Researcher: What is the target, and what are the two starting sequences?

Modeller: The target is sporulation protein YabP from a Clostridiales bacterium, perhaps only one domain of it. The binder is a nanobody. Both chains are numbered sequentially.

Target sequence: MEKIIKEDNQNKNTIESILLNNRKYLKLEGIVEVISTSDTTIYLRLKDTSLCITGEKINIVKLDINSGILEAEGKFSLIKFGKSGNFFKRLFK
Starting nanobody: EVQLVESGGGLVQAGGSLRLSCAASGFIFGDHSVYWYRQAPGKEREWVAAILGGGQAVYADSVKGRFTISRDNSKNTVYLQMNSLKPEDTAVYYCNVRLPDDDGDFDYYWGQGTQVTVSS

In silico complex, binder last:
Amino acid sequence: MEKIIKEDNQNKNTIESILLNNRKYLKLEGIVEVISTSDTTIYLRLKDTSLCITGEKINIVKLDINSGILEAEGKFSLIKFGKSGNFFKRLFK
Amino acid sequence: EVQLVESGGGLVQAGGSLRLSCAASGFIFGDHSVYWYRQAPGKEREWVAAILGGGQAVYADSVKGRFTISRDNSKNTVYLQMNSLKPEDTAVYYCNVRLPDDDGDFDYYWGQGTQVTVSS
């Protein structure tokens, strides 16, 4: 399997949800994968779109790709749906 | 061209250990997230472990405490140390990376897989 293959790693229920408590605790359901993380950014894929989350001191507490769940702590400031644009392409190419 | 090559699979008795390797060519792992999946005969592929950007390792509940993922950027290789193996760990193991494509999305790259067989 050396060829590029795009796959969705779907769980049985594809319902998306976002829970944000006090801008310090984040729980996501329905994620397909986590593409990139740092202590300021989580970039991830949902079924039909991408999600970019920014903040400070972000730490992933739980990730279960098989059930599509991510839990994180930090000081969250932005939740944005949609593609990140070409920024990551330019950085990684 | 981007390629991933898994190795280190084999036959082992229950309770034993194996260390899988995923060597990359055509790109540098760097801070890219790298994933291990496995697929047993007749079952759906399931996620096992990942090393995320920034170096944080995460695991499926079924392998937590037994498997350890690590990255050696000097060798452009990711490892999966599998301890306390059980017959249920029998599967083909695949590594996977997601790299940005030209359309503002991400391309998935898979290796060919390496067979792990755990006998009781």

Researcher: What does the site look like?

Modeller: Two target strands, E33 to S38 and N59 to D64, offer greasy side chains such as I35, I60 and L63 beside charged ones such as E33 and D64. A helix adds F88, K89 and F92. Every structure and every outcome we discuss is calculated; none has been measured.

Researcher: The first mutant combines G to Q at position 54, P to L at position 100 and Y to S at position 108. In the baseline, G54 only grazes target T37, P100 rests on F88 and K89, and Y108 contacts and hydrogen-bonds E33. What happens?

Modeller: The set is predicted to be tolerated, with no real change, so the baseline stays. Q54 lightly meets D39, L100 keeps K89, and S108 has no lasting contact. Y108's bond to E33 may simply be worth little here.

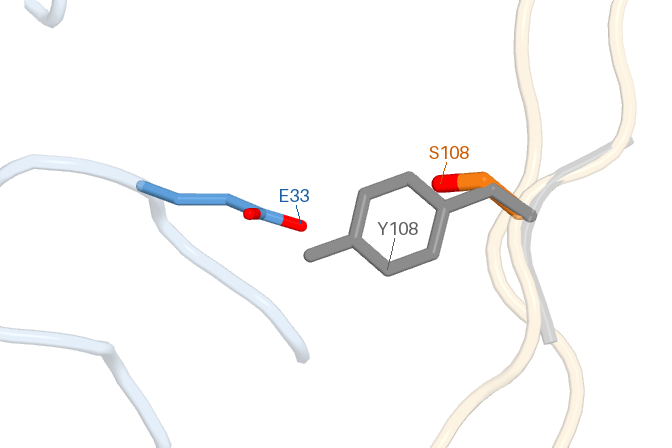
Y108S beside target E33, with the old side chain gray, the new one orange and the target blue; the old binder is laid onto the new pose. In every panel, a dashed line is a polar contact in that particular model; the discussion ignores those that don't recur across predictions.

Researcher: Next, F to Q at position 106 with Y to V at position 108. F106 sits against target I35, Y43 and F88; Y108 again holds E33.

Modeller: This mutant is expected to be a weaker binder, and the baseline stays. The model settles on no reliable pose, so there are no new contacts to read. Polar Q is probably a poor replacement for F among those greasy neighbours, though the two substitutions can't be separated.

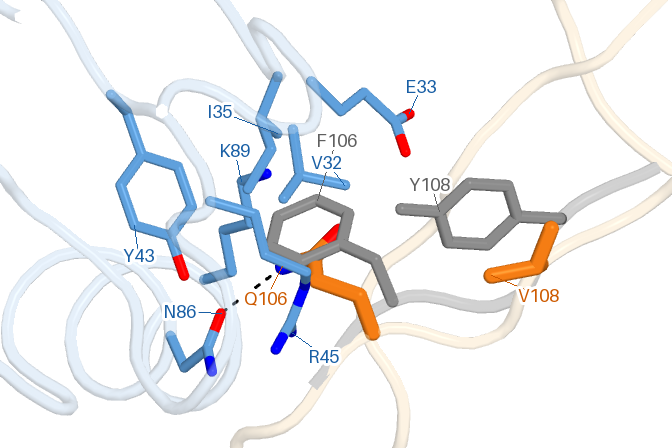
F106Q and Y108V, near target residues including E33, I35 and Y43.

Researcher: Now P to L at position 100, D to P at position 102 and D to Y at position 107. P100 touches F88 and K89, D102 forms a salt bridge with K89, and D107 has no steady partner.

Modeller: Computed binding goes down, so nothing is carried forward. The pose is again unreliable. Uncharged P cannot replace D102's salt bridge, which may contribute, but the trial doesn't isolate it.

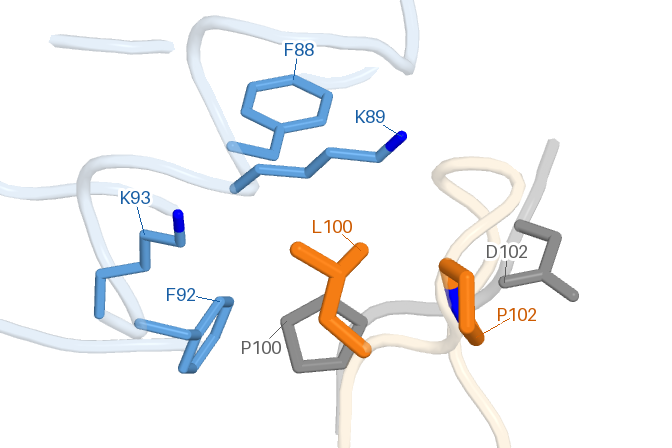
P100L and D102P, near target F88, K89, F92 and K93.

Researcher: What about G to R at position 54, Q to Y at position 56 and Y to S at position 108? G54 grazes T37, Q56 contacts I60 and hydrogen-bonds its backbone, and Y108 holds E33.

Modeller: This mutant is predicted to strengthen binding, and all three substitutions enter the baseline. R54 now lies against S38 and D39. Y56 spreads over I60, V61, K62 and L63, and its side chain hydrogen-bonds the backbone of L63. S108 has no steady contact. Y's larger aromatic surface plausibly helps, but the pose also shifts and the credit is shared.

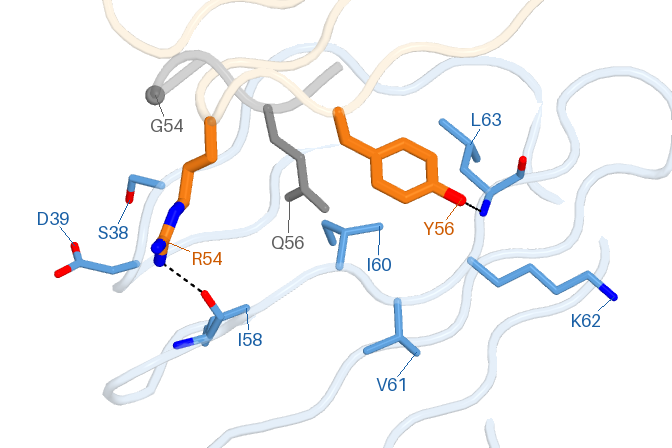
G54R and Q56Y, near target residues including S38, D39, I60 and L63.

Researcher: On that baseline, V to F at position 58 and D to Y at position 107. V58 touches L63 and I65; D107 touches nothing steadily.

Modeller: The pair is predicted to be advantageous, and both join the baseline. F58 covers I60, V61, K62 and L63, while Y107 reaches I4 and K6. The larger hydrophobic ring at 58 likely suits this strand, though the pose moves again and Y107 may contribute.

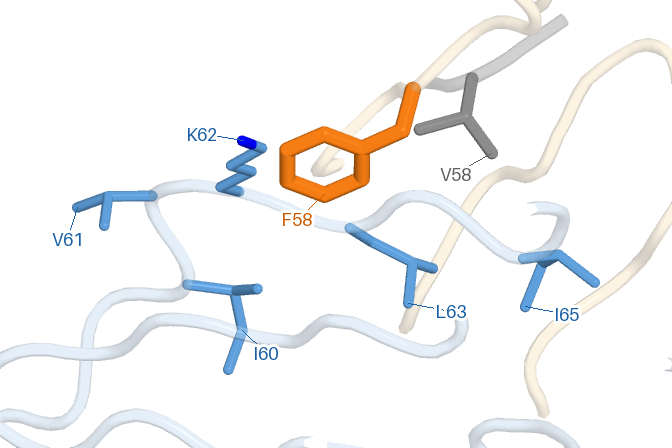
V58F, near target I60, V61, K62, L63 and I65.

Researcher: Then H to Y at position 32 and L to N at position 52. H32 makes only light contact with I35, S36 and F92; L52 nestles among V34, T37, I60 and L63.

Modeller: Computed binding drops sharply, and the baseline stays. No dependable pose emerges. Polar N is a likely misfit in L52's mostly greasy surroundings, but H32Y can't be cleared.

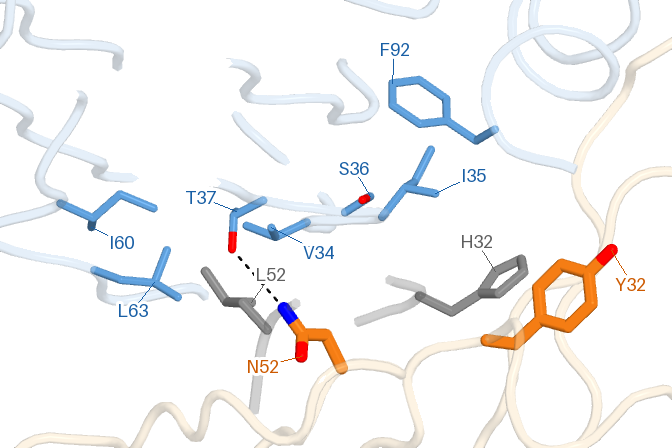
H32Y and L52N, near target residues including V34, I35, I60 and F92.

Researcher: A mild pair: D to E at position 103 and D to N at position 105. D103 has no steady contact, and D105 forms a salt bridge with target K83.

Modeller: By the model, this mutant is about as likely to bind as before; the baseline is unchanged. E103's backbone hydrogen-bonds K83, and N105 swaps the salt bridge for a hydrogen bond. Keeping a polar link to K83 may be enough.

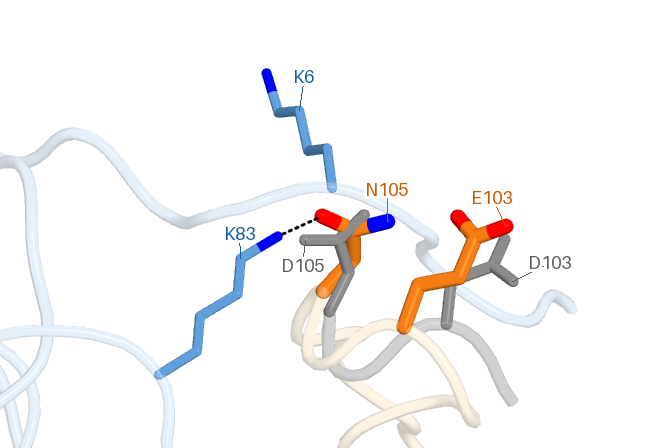
D103E and D105N, near target K6 and K83.

Researcher: F to W at position 58 with P to M at position 100? F58 covers I60 through L63, and P100 now has no steady contact.

Modeller: The mutant is predicted to be badly damaging, so the baseline stays. There is no trustworthy pose to interpret. W's extra bulk may fit poorly at 58, but M100 changed too.

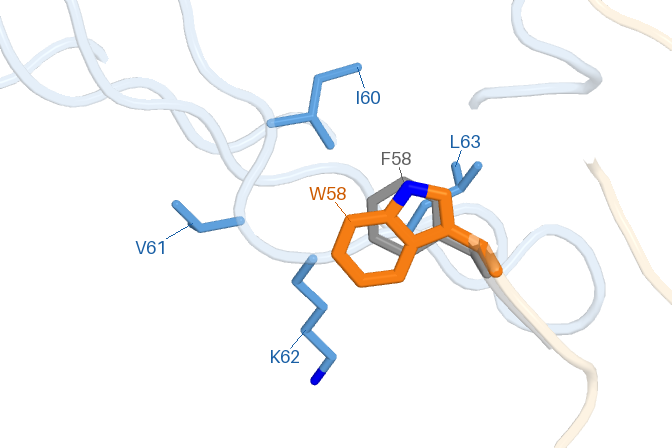
F58W, near target I60, V61, K62 and L63.

Researcher: Y to A at position 35 and S to W at position 108. Y35 packs against I65, and its side chain hydrogen-bonds the backbone of V34. S108 shares a backbone-to-backbone hydrogen bond with I5.

Modeller: A far weaker binder is expected, and neither substitution is kept. The pose is unreliable. A35 has neither the ring nor the hydroxyl of Y, a plausible loss, although W108 is also a large intrusion.

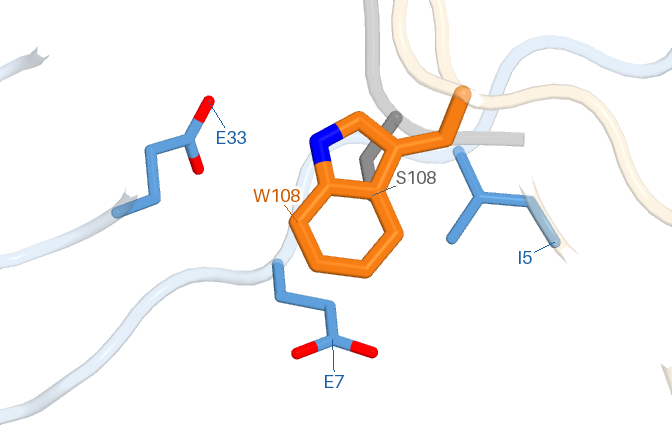
S108W, near target I5, E7 and E33.

Researcher: H to N at position 32 and R to I at position 98. H32 brushes I35, S36 and F92. R98 contacts E33, I35 and R45, with a salt bridge to E33 but a like charge near R45.

Modeller: Computed binding barely moves, so the baseline remains. N32 still brushes I35 and S36, and I98 keeps E33 and I35. Losing the attraction to E33 may be offset by losing the repulsion from R45.

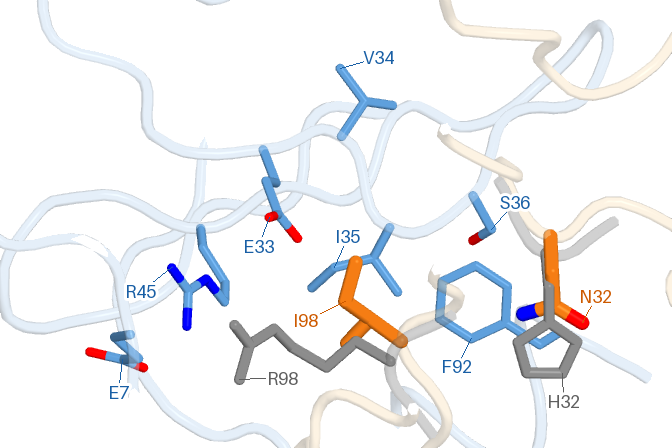
H32N and R98I, near target residues including E33, I35, R45 and F92.

Researcher: W at position 58 again, now with D to E at position 103 and F to Y at position 106. F58 covers I60 to L63, D103 is free, and F106 touches I35.

Modeller: This is predicted to weaken binding greatly; the baseline stays. Yet W58 keeps all four of F58's contacts, Y106 adds Y43 and F88, and E103 grazes K89. Elsewhere, D31 and L52 lose T37. The contacts alone don't explain so large a fall.

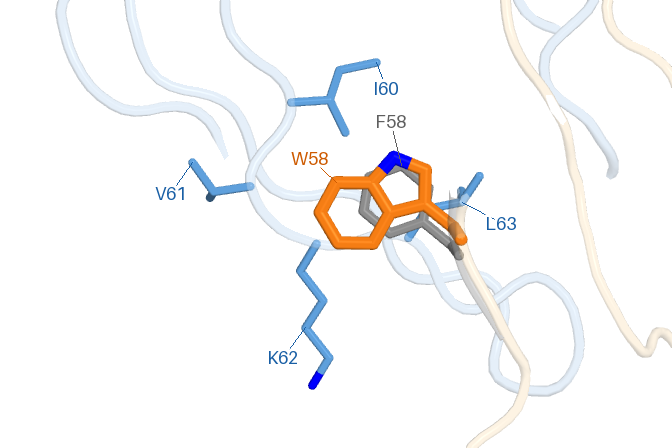
F58W, near target I60, V61, K62 and L63, from the mutant that also carries D103E and F106Y.

Researcher: A to V at position 50, L to V at position 52 and S to D at position 108. A50 lightly touches L63, L52 meets V34, T37, I60 and L63, and S108 pairs with I5 through the backbone.

Modeller: The model makes this mutant less likely to bind, and the baseline holds. V50 gains a firmer contact with L63, but V52 keeps only V34, D108 loses its partner, and R54 lets go of S38 and D39. The shorter V at 52 probably covers too little greasy surface.

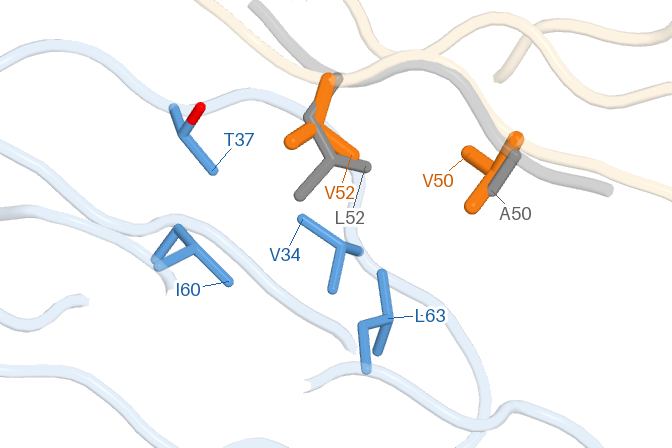
A50V and L52V, near target V34, T37, I60 and L63.

Researcher: F to L at position 58, with D to E at position 103. F58 still covers I60 to L63; D103 is still free.

Modeller: Computed binding falls steeply, and neither is adopted. No pose is dependable. L is greasy but lacks F's aromatic ring, which may matter here. E103 has appeared in a tolerated set, so suspicion leans towards 58 without proof.

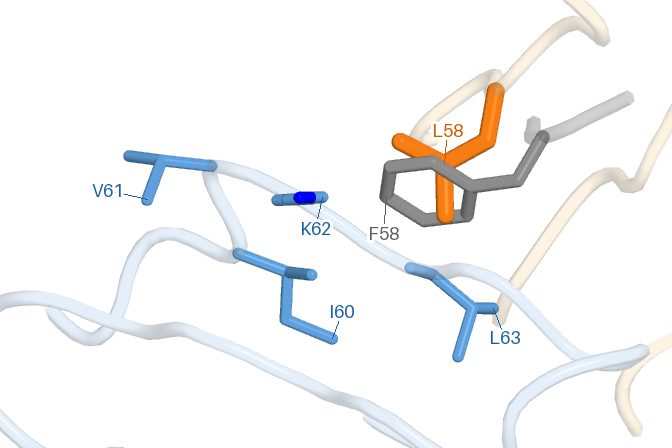
F58L, near target I60, V61, K62 and L63.

Researcher: Y to I at position 35, A to D at position 50 and S to T at position 108. Y35 holds V34 and I65, A50 grazes L63, and S108 pairs with I5.

Modeller: The combination is predicted to be severely damaging; the baseline stays. I35 only skims V34, D50 sits against L63, and T108 lightly touches E2, K3 and I4. I's side chain cannot make Y35's hydrogen bond, one likely cost among three changes.

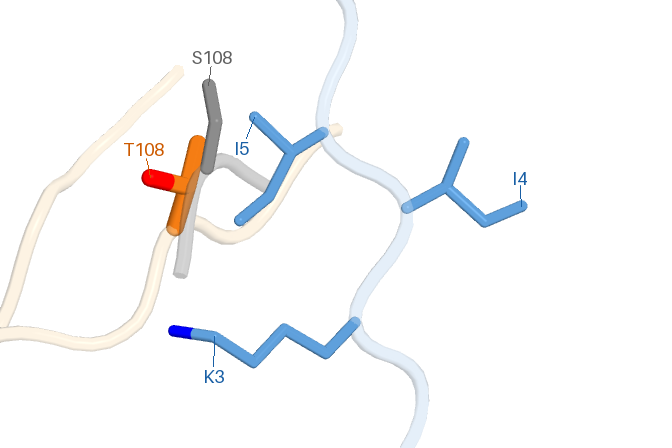
S108T, near target K3, I4 and I5.

Researcher: D to N at position 31 and R to Y at position 54. D31 contacts T37 and bonds it backbone to backbone. R54 lies on S38 and D39, and its side chain hydrogen-bonds the backbone of I58.

Modeller: A much weaker binder is expected, so neither is kept. N31 has no steady contact, and Y54 retains only S38. Y cannot offer R's positive charge to D39, but N31's lost contacts could matter as much.

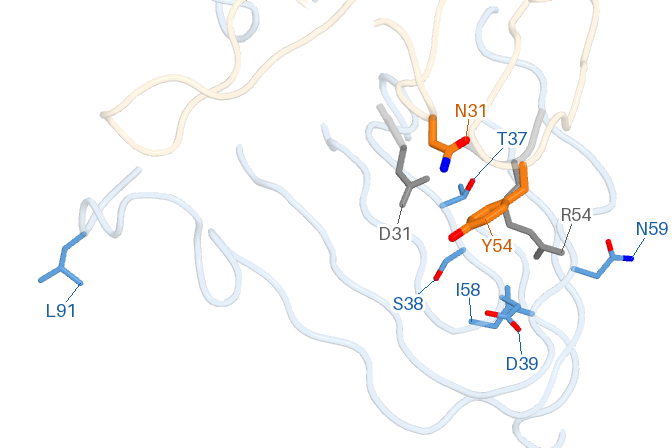
D31N and R54Y, near target residues including T37, S38, D39 and I58.

Researcher: S to D at position 33, R to Q at position 54 and F to W at position 106. S33 hydrogen-bonds the V34 and I35 backbones, R54 holds S38, D39 and I58, and F106 touches I35.

Modeller: Computed binding goes up, and all three enter the baseline. D33 now hydrogen-bonds T37, Q54 keeps D39, and W106 meets I4, I35, S36, Y43 and F92, with a backbone-to-backbone bond to I4. W's broad aromatic surface plausibly helps, but the pose shifts and no substitution is isolated.

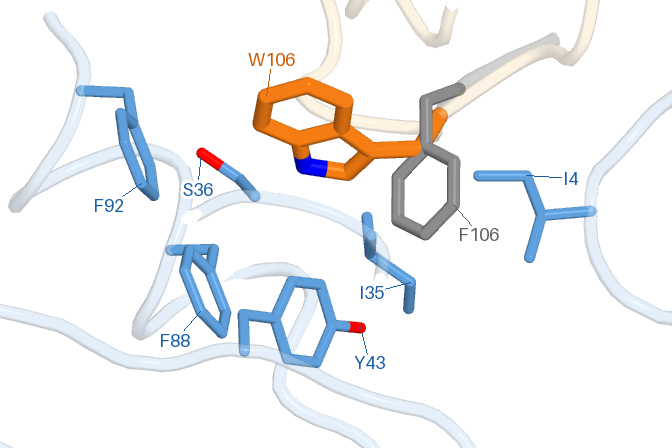
F106W, near target residues including I4, I35, Y43 and F92, with the old binder laid onto the new pose.

Researcher: Y to E at position 56, with Y to L at positions 107 and 109. Y56 contacts and hydrogen-bonds N59, Y107 touches M1, E2 and K3, and Y109 touches M1.

Modeller: The trio is predicted to be neutral, so the baseline stays. E56 only brushes N59 and I60, and L107 and L109 have no steady contacts. The lost tyrosine contacts may contribute little.

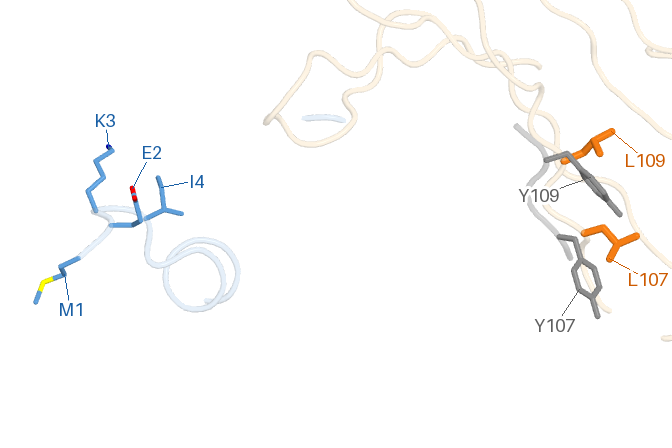
Y107L and Y109L, near target M1, E2, K3 and I4.

Researcher: Which design is best overall?

Modeller: The baseline carrying D33, Q54, Y56, F58, W106, Y107 and S108. It is predicted to bind far more strongly than the start, with a confidently modelled interface.

Best design: EVQLVESGGGLVQAGGSLRLSCAASGFIFGDHDVYWYRQAPGKEREWVAAILGQGYAFYADSVKGRFTISRDNSKNTVYLQMNSLKPEDTAVYYCNVRLPDDDGDWYSYWGQGTQVTVSS

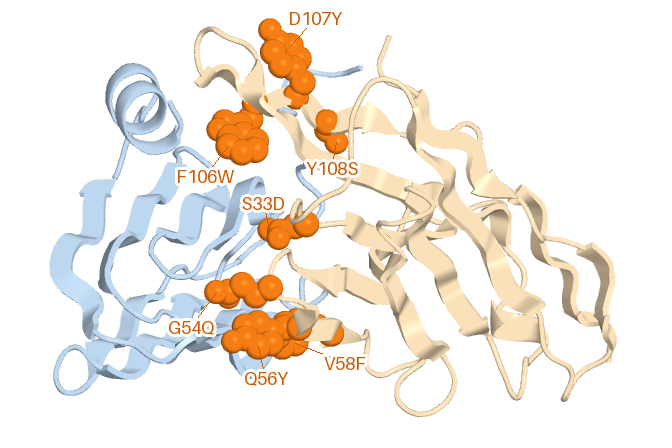
The whole complex, target pale blue and nanobody pale orange, with the side chains that differ from the start as orange spheres.

Researcher: So what does this target want from a binder?

Modeller: The predictions favor greasy, well-sized side chains over the target's strands. F at 58 covers I60 to L63; every set replacing it with W or L falls sharply. L at 52 suits the same patch better than N or V appears to. At 106, a large aromatic is favored near I35 and Y43: W arrives in a stronger set, Q in a weaker one. Y at 35 is worth keeping, since both sets that remove it lose heavily.

Polar groups help at the edges. D33 bonds T37, and Q54 meets D39. At 108, small S is the safer choice, as the sets bringing V, W, D or T all do worse. Positions 32, 98, 103 and 105 tolerate some changes, and 56 seems flexible in the latest baseline.

Avoid polar side chains in the greasy patch, and avoid assuming that more bulk or more contacts means stronger predicted binding. Most substitutions came in groups, so these are leads for single-substitution tests, not settled rules.